Biochemist: What is the target, and where does the binder sit?

Structural biologist: It is a YfiR/HmsC family protein from Nisaea sp., possibly just one domain of it. The site spans helices, strands and loops, with a hydrophobic patch bordered by lysines and arginines. The binder is a 73-residue minibinder. All the structures and binding outcomes here are computed, with binding judged from modelled interfaces and not from measurement.

Biochemist: Here is the target sequence: MKFFSFLAMAACLLPGIAWADITERDLQVAGRTFGFINGIPKGDVVIGIVVDEGNAASKAEADQLSGLLSGGLKVAKNTLQPKLIPVSALDFSGTNVAFVTSGLGAQQAAIFAAASGAKIMTVSTDFSCVDAKQCVMGVASKPKVKIQVSQSAAGATGLQLSKALKLMVTESD

And here is the starting binder: NDDAEEFNDEDEVAVSRLARRLFQIILIPEGGPDAAELAEVEAAIDQLSPQIKRFLRRLKRKLFDIYDADQNQ

Predicted starting complex, target first:
């Protein structure tokens, strides 16, 4: 009798919840905005995927991102290239954009300090990171395309968001 | 430069609404821009002041340059 209650709780955690799974569309939407941001190089854009191997959500998203970017992903005039960055050793050498994976809420401040200090734009599917001014851009393609930016986070990173971009997307600040 | 463009509060709302529509029509759909939706937005732009028309037409051109780059991959 009691062990059936635990099974019901597990079932409630899985079905019917809309999850923000990272997709090729999310990367395309984010990459199409790069031309409206001063401080992002043209051509090959190295996407540093910040991952905690000990966090299941972070590892799953990092594996998905690595697969989607494998061999380069062409978006607009750029080619997005993957690079894994362990959260335990934040080294943004050779990195142009940092993708902050899900499940890193407790580390977002430290990741932002390291990335912004290196002038590396931070992107995530976790919009709370943008609301906290710890990511420059949040992106989702489902259920509808949403892009959110933080002008404060961009300024701290040394990036300039164009007026056109700010008019086209949601600003958290 | 276009980043120095200033609009009064009422114009900023209208410009933002149309800029967002252009972005949604040109860069978001996988099947390319819908001709009827684009024509509606272009007609709305044509009713605005010369300053706003120039800004939004330059934005439309830049959005199509990005779209064209994606098609030529």
């Amino acid at each position: 009798m009691k062990f059936f209650s635990f099974l019901a709780m597990a079932a409630c955690l899985l079905p019917g919840i809309a999850w923000a799974d990272i997709t090729e569309r999310d990367l395309q939407v984010a990459g199409r905005t790069f031309g409206f941001i001063n401080g992002i190089p043209k051509g090959d854009v190295v996407i540093g995927i910040v991952v905690d191997e000990g966090n299941a959500a972070s590892k799953a998203e990092a594996d998905q991102l690595s697969g989607l970017l494998s061999g380069g992903l062409k978006v607009a005039k750029n080619t997005l290239q993957p690079k894994l960055i362990p959260v335990s050793a934040l080294d943004f050498s050779g990195t142009n954009v940092a993708f902050v994976t899900s499940g890193l809420g407790a580390q977002q401040a430290a990741i932002f300090a390291a990335a912004s200090g290196a002038k590396i734009m931070t992107v995530s599917t976790d919009f709370s990171c943008v609301d906290a001014k710890q990511c420059v851009m949040g992106v989702a393609s489902k259920p509808k395309v949403k892009i959110q930016v933080s002008q404060s986070a961009a300024g701290a990173t040394g990036l300039q968001l164009s007026k056109a971009l700010k008019l086209m997307v949601t600003e958290s600040d | 430069n276009d980043d120095a463009e200033e609009f009064n509060d009422e114009d900023e709302v209208a410009v933002s609404r149309l800029a967002r529509r252009l972005f949604q029509i040109i860069l978001i759909p996988e099947g390319g821009p819908d001709a009827a939706e684009l024509a509606e937005v272009e007609a709305a732009i044509d009713q605005l002041s010369p300053q706003i028309k120039r800004f939004l037409r330059r934005l439309k051109r830049k959005l199509f340059d990005i779209y064209d780059a994606d098609q030529n991959q």

How do they fit together?

Structural biologist: The binder's first and third helices cover the target's Phe36, Leu167 and Met168. Its acidic N-terminal region meets target Lys163, and its C-terminal end lies along target Arg32 and the stretch from Lys74 to Lys77. Each candidate is compared with the template, meaning the best design so far.

Biochemist: What does E30I/D70S do to the starting design?

Structural biologist: It is predicted to bind far worse. Binder Asp70, in the third helix, forms a salt bridge with target Arg32 and a hydrogen bond to the backbone of target Ala76. Serine offers only an uncharged hydrogen bond to Arg32, and binder Leu27 also stops resting against that arginine. Loop position 30 just grazes target Arg25 as either residue. Losing the aspartate seems the likelier cause, though the mutations come together.

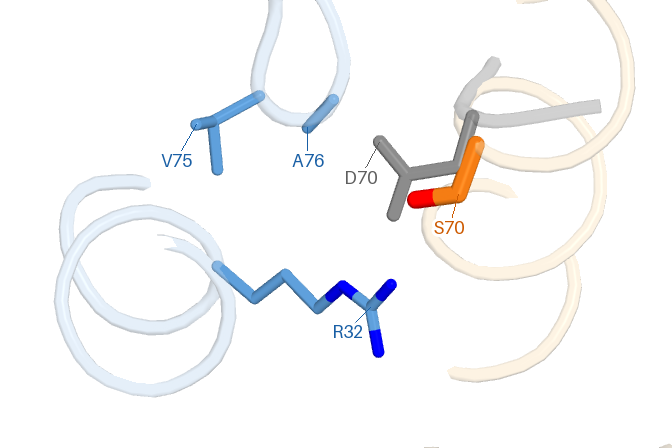
D70S is shown with target Arg32, Val75 and Ala76, with the old side chain in gray, the new one in orange and target residues in blue. Dashes in these pictures mark polar contacts in a single prediction; the text goes by what most predictions agree on, which may be fewer bonds.

Biochemist: And L63M, also in the third helix?

Structural biologist: Predicted affinity is much lower. Binder Leu63 lies against both Phe36 and Met168 of the target, whereas methionine keeps only Met168. Binder Leu59 picks up target Ala164, but Leu27 again loses Arg32. Branched leucine probably fills this hydrophobic space better than a slender, flexible methionine.

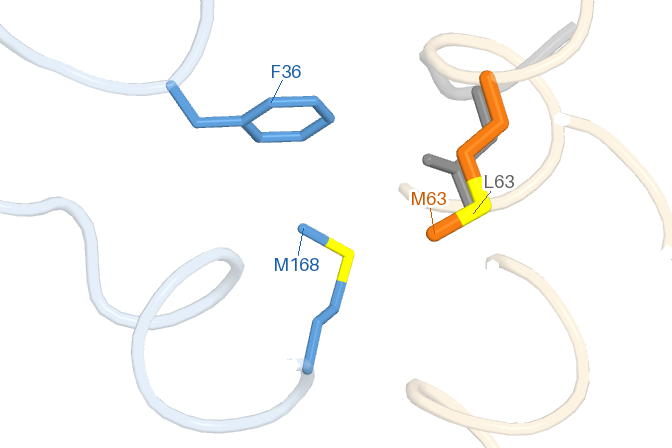
L63M is shown beside target Phe36 and Met168.

Biochemist: How does I28L/Q73N fare?

Structural biologist: This pair is expected to enhance affinity, and it becomes the template. At the end of the first helix, Leu28 keeps the isoleucine's backbone hydrogen bond to target Arg25 and its contact with target Val145. At the C-terminus, Asn73, like glutamine, lies against target Lys74 and hydrogen bonds to the Ala76 backbone. A subtly better fit is possible, but the unchanged contacts don't explain the gain, and neither mutation can take the credit alone.

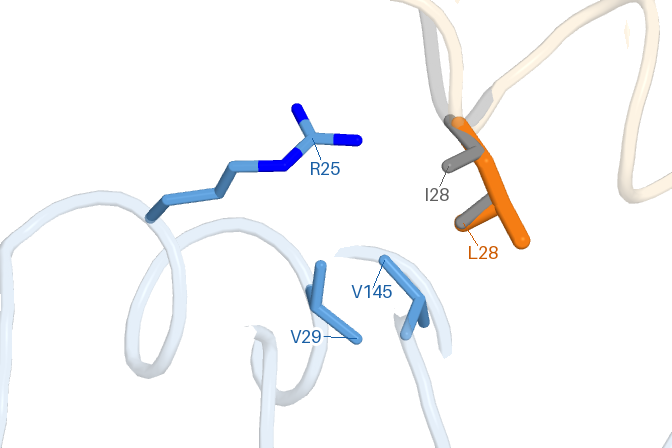
I28L is shown among target Arg25, Val29 and Val145.

Biochemist: What about V15A on that template?

Structural biologist: It is predicted to be harmless, with no real gain, so the template stays. Position 15 in the first helix only brushes target Leu167, whether valine or alanine. Binder Phe55 gains a contact with target Lys163, to no apparent effect. The valine's extra bulk seems to contribute little.

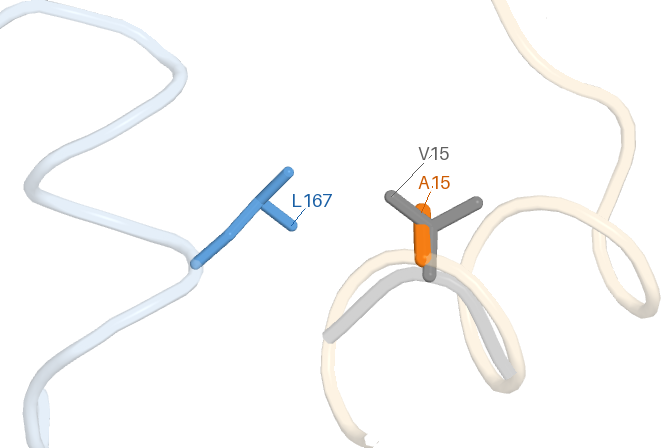
V15A is shown next to target Leu167.

Biochemist: Then E12L, a turn earlier in that helix?

Structural biologist: That is predicted to be very harmful. Binder Glu12 pairs its charge with target Lys163 while its side chain lies against target Leu167. Leucine cannot form the salt bridge and hardly reaches Leu167. A hydrophobic neighbor evidently doesn't guarantee that a hydrophobic replacement will fit.

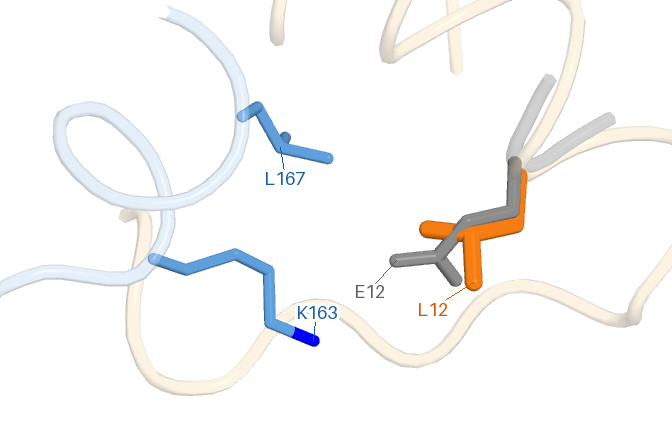
E12L is shown with target Lys163 and Leu167.

Biochemist: What happens with N73E?

Structural biologist: The candidate is predicted to bind much worse. Binder Asn73 loses its hydrogen bond to the target's Ala76 backbone, and the glutamate makes only glancing contact with Lys74. An acid beside a lysine looks attractive, but no salt bridge appears. An amide can donate a hydrogen bond and a charged carboxylate cannot, which may be why asparagine and glutamine can both make the link.

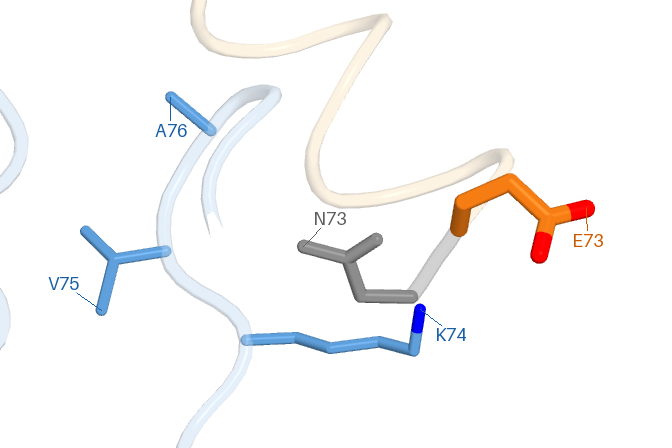
N73E is shown alongside target Lys74, Val75 and Ala76.

Biochemist: And R20H, in the first helix?

Structural biologist: Predicted affinity is essentially unchanged, and the template keeps arginine. Binder Arg20 rests on target Met168 and hydrogen bonds to the backbone of target Val169. Histidine retains the Met168 contact and bonds to that residue's backbone instead. One backbone partner appears to substitute for the other.

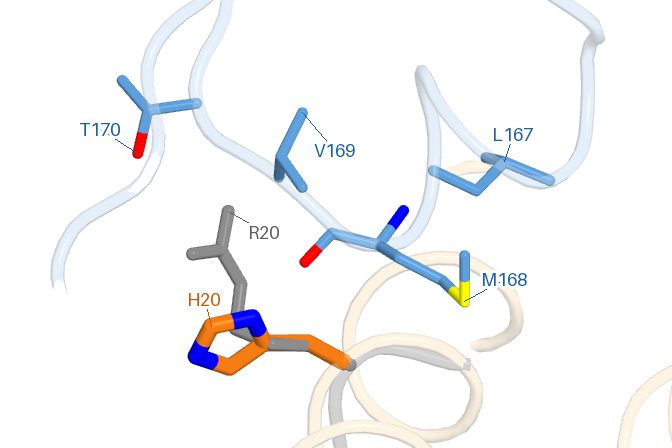
R20H is shown with target Leu167, Met168, Val169 and Thr170.

Biochemist: What comes of S16T/A19S?

Structural biologist: The pair is expected to reduce affinity sharply. Both positions are in the first helix, facing target Leu167. Binder Ser16 hydrogen bonds to that residue's backbone, while threonine loses the bond and scarcely makes contact. Ser19 still touches Leu167, as alanine does, but brings a hydroxyl to a greasy surface. Elsewhere, binder Val15 gains Leu167 and Phe55 loses target Ala164. This candidate alone cannot apportion the blame.

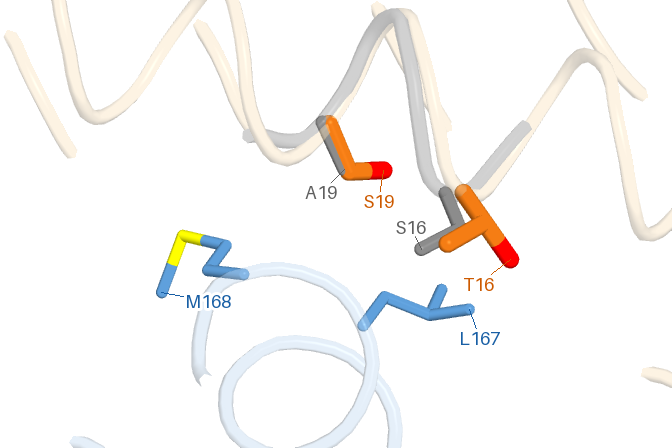
A19S and S16T are shown near target Leu167 and Met168.

Biochemist: How about P29A, in the loop after the first helix?

Structural biologist: It is predicted to be helpful and joins I28L and Q73N in the template. Binder position 29 only skims target Arg25 before and after, so its own contacts don't explain the result. Removing proline's ring may let the loop settle differently. In the new template, neighboring Glu30 does form a salt bridge with Arg25, although that needn't be the cause.

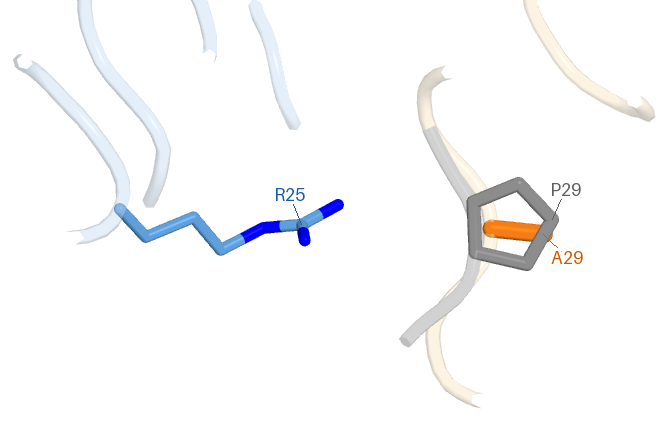
P29A is shown beside target Arg25.

Biochemist: What does V13A/A19S give?

Structural biologist: Much lower predicted affinity. Binder position 13, in the first helix, has no consistent target contact as valine or alanine. Ser19 remains against target Leu167, and far away, binder Ala69 loses target Lys77. Suspicion falls on the recurring A19S, perhaps because its hydroxyl is poorly satisfied there, but an indirect effect of V13A remains possible.

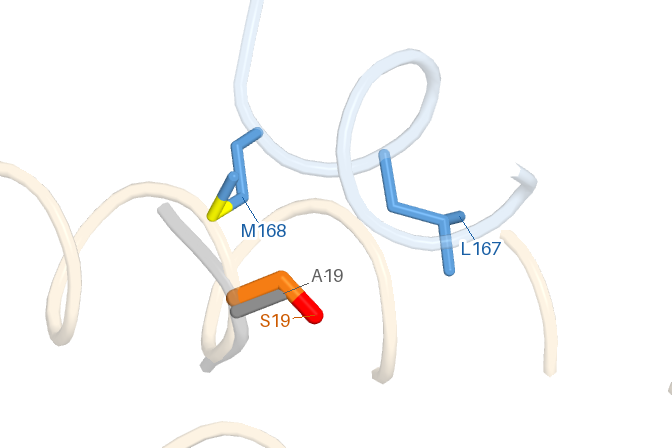
A19S is shown with target Leu167 and Met168.

Biochemist: And E30Q by itself?

Structural biologist: It is predicted to bind about as well as the template, which stays. Binder Glu30 leans on target Arg25 and pairs with its charge, whereas glutamine loses the salt bridge and most of the contact. So this loop salt bridge looks dispensable, and it is a poor explanation for the predicted benefit of P29A.

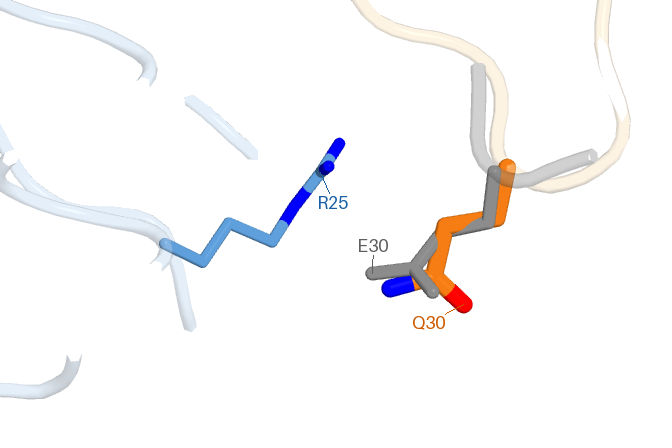
E30Q is shown next to target Arg25.

Biochemist: What about D11E?

Structural biologist: The predicted effect is neutral, and it isn't carried forward. Neither acid at this first-helix position makes lasting contact with the target. Lengthening the side chain while keeping its charge presumably leaves the interface undisturbed.

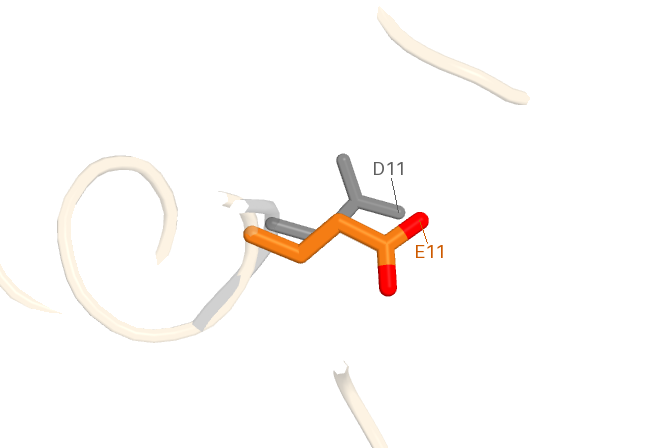
D11E is shown with no target residue close enough to be drawn.

Biochemist: How does S16T/A19S behave now that the template has Ala29?

Structural biologist: It is again predicted to bind worse, though less severely. Thr16 gives up the serine's hydrogen bond and close contact with target Leu167, while Ser19 stays against that leucine. Binder Glu12 also loses Leu167, and Ala69 loses target Lys77. The pair seems to loosen the first helix's fit in both templates.

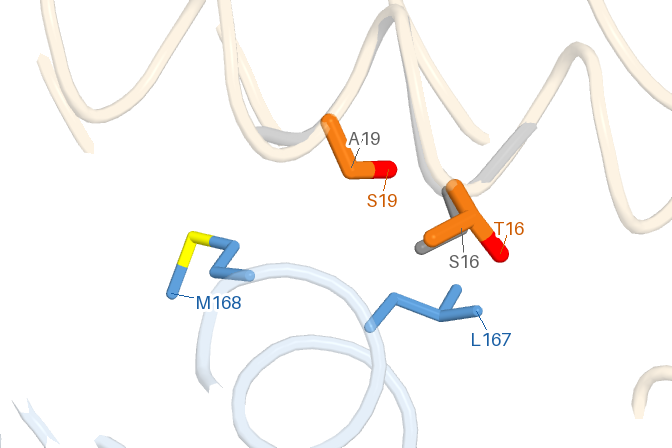
A19S and S16T are shown facing target Leu167 and Met168.

Biochemist: What is the result of E30Q/D70G?

Structural biologist: A large drop in predicted affinity. Binder Gln30 still touches target Arg25, without the salt bridge. Gly70 loses both the salt bridge to target Arg32 and the hydrogen bond to Ala76, and glycine may also weaken the helix. Since E30Q alone is predicted to be harmless on this template, D70G is the probable cause, consistent with the earlier D70S candidate.

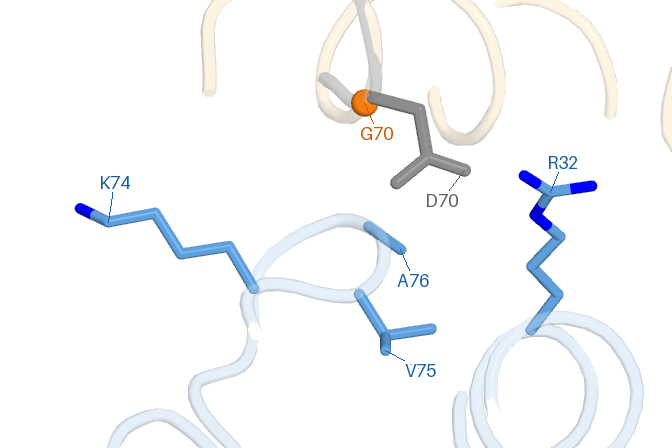
D70G is shown with target Arg32, Lys74, Val75 and Ala76.

Biochemist: And E5V/S16T?

Structural biologist: Predicted affinity stays about level, so the template is unchanged. In the N-terminal loop, binder Glu5 lies against target Lys163 and bonds to it through its own backbone, while valine is almost out of reach. Thr16 again loses the bond to target Leu167. Binder Glu12 and Ala19 lose Leu167 too, and Ala69 loses Lys77. The contacts don't explain why so much is tolerated. Still, the result suggests that Ser16's bond is expendable, and it points further toward A19S in the earlier pairs.

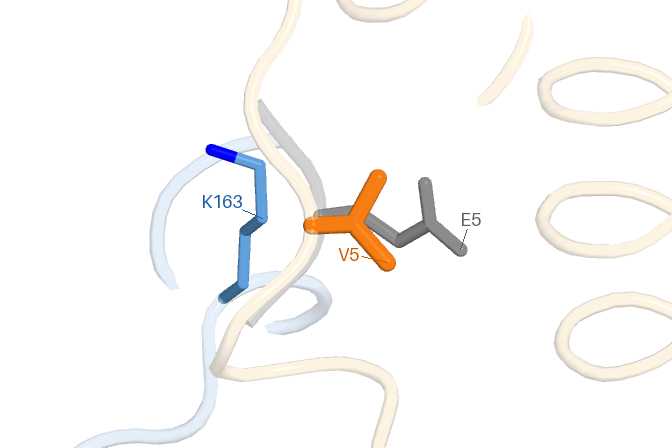
E5V is shown beside target Lys163.

Biochemist: What does I66Y/N73Q do?

Structural biologist: It is expected to reduce affinity greatly. Binder Ile66, in the third helix, fits against target Arg32 and Phe36. Tyrosine keeps Phe36, reaches Gly35 and Ala76, and hydrogen bonds to the Gly35 backbone, but leaves Arg32. Meanwhile, binder Lys62 loses its own bond to Gly35, Leu59 loses Phe36 and Phe55 loses Ala164, although Val15 gains contact with Leu167 and Asp70 with Ala76. Gln73 keeps target Lys74 but lacks the Ala76 bond it makes in the starting design. The bulky ring may displace the helix, but reverting position 73 could also contribute.

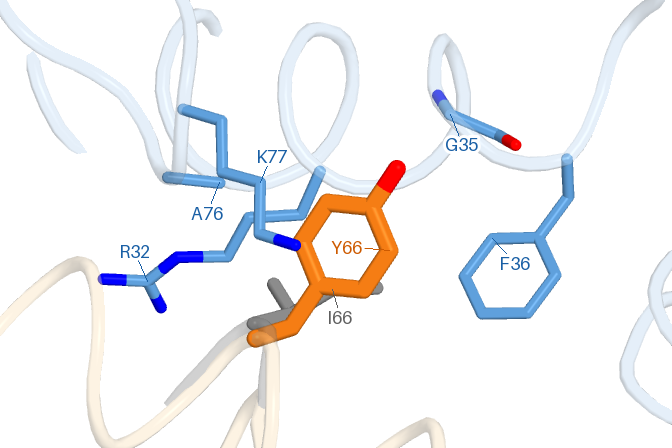
I66Y is shown among target Arg32, Gly35, Phe36, Ala76 and Lys77.

Biochemist: Which design comes out best overall?

Structural biologist: The template carrying I28L/P29A/Q73N. It is predicted to bind better than the start, with a confidently modelled interface in which binder Leu28 also touches target Val29.

Its sequence is: NDDAEEFNDEDEVAVSRLARRLFQIILLAEGGPDAAELAEVEAAIDQLSPQIKRFLRRLKRKLFDIYDADQNN

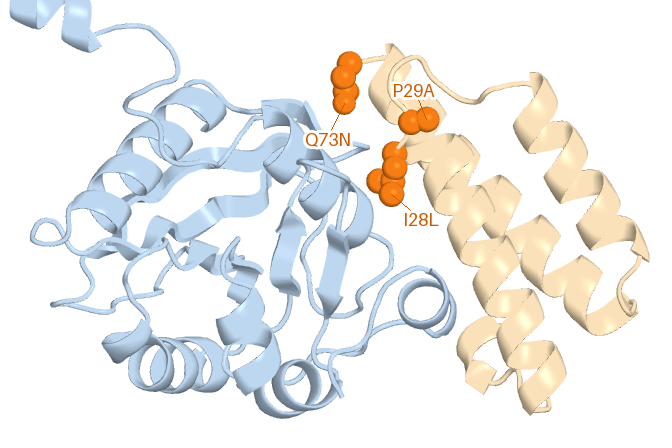
The final complex is shown with the target in pale blue, the binder in pale orange and the side chains that differ from the start as orange spheres.

Biochemist: So what does this target want from a binder?

Structural biologist: The predictions favor a snug hydrophobic center flanked by well-placed acids. Binder Leu63 bridges target Phe36 and Met168, with Phe23, Phe55, Leu59 and Ile66 around it, though the first three are never varied. Glu12 should face target Lys163, and Asp70 should reach Arg32 and the Ala76 backbone. Position 73 suits a neutral amide, with Asn73 and Leu28 favored as a pair, and alanine is preferred to proline at 29. Binder positions 11, 15, 20 and 30 accept the single mutations tried, while 5 and 16 tolerate a joint change.

The predictions argue against leucine at 12, methionine at 63 and glutamate at 73. On the evidence of paired mutations, they also disfavor removing the acid at 70, putting serine at 19 against target Leu167, and introducing a bulky aromatic at 66.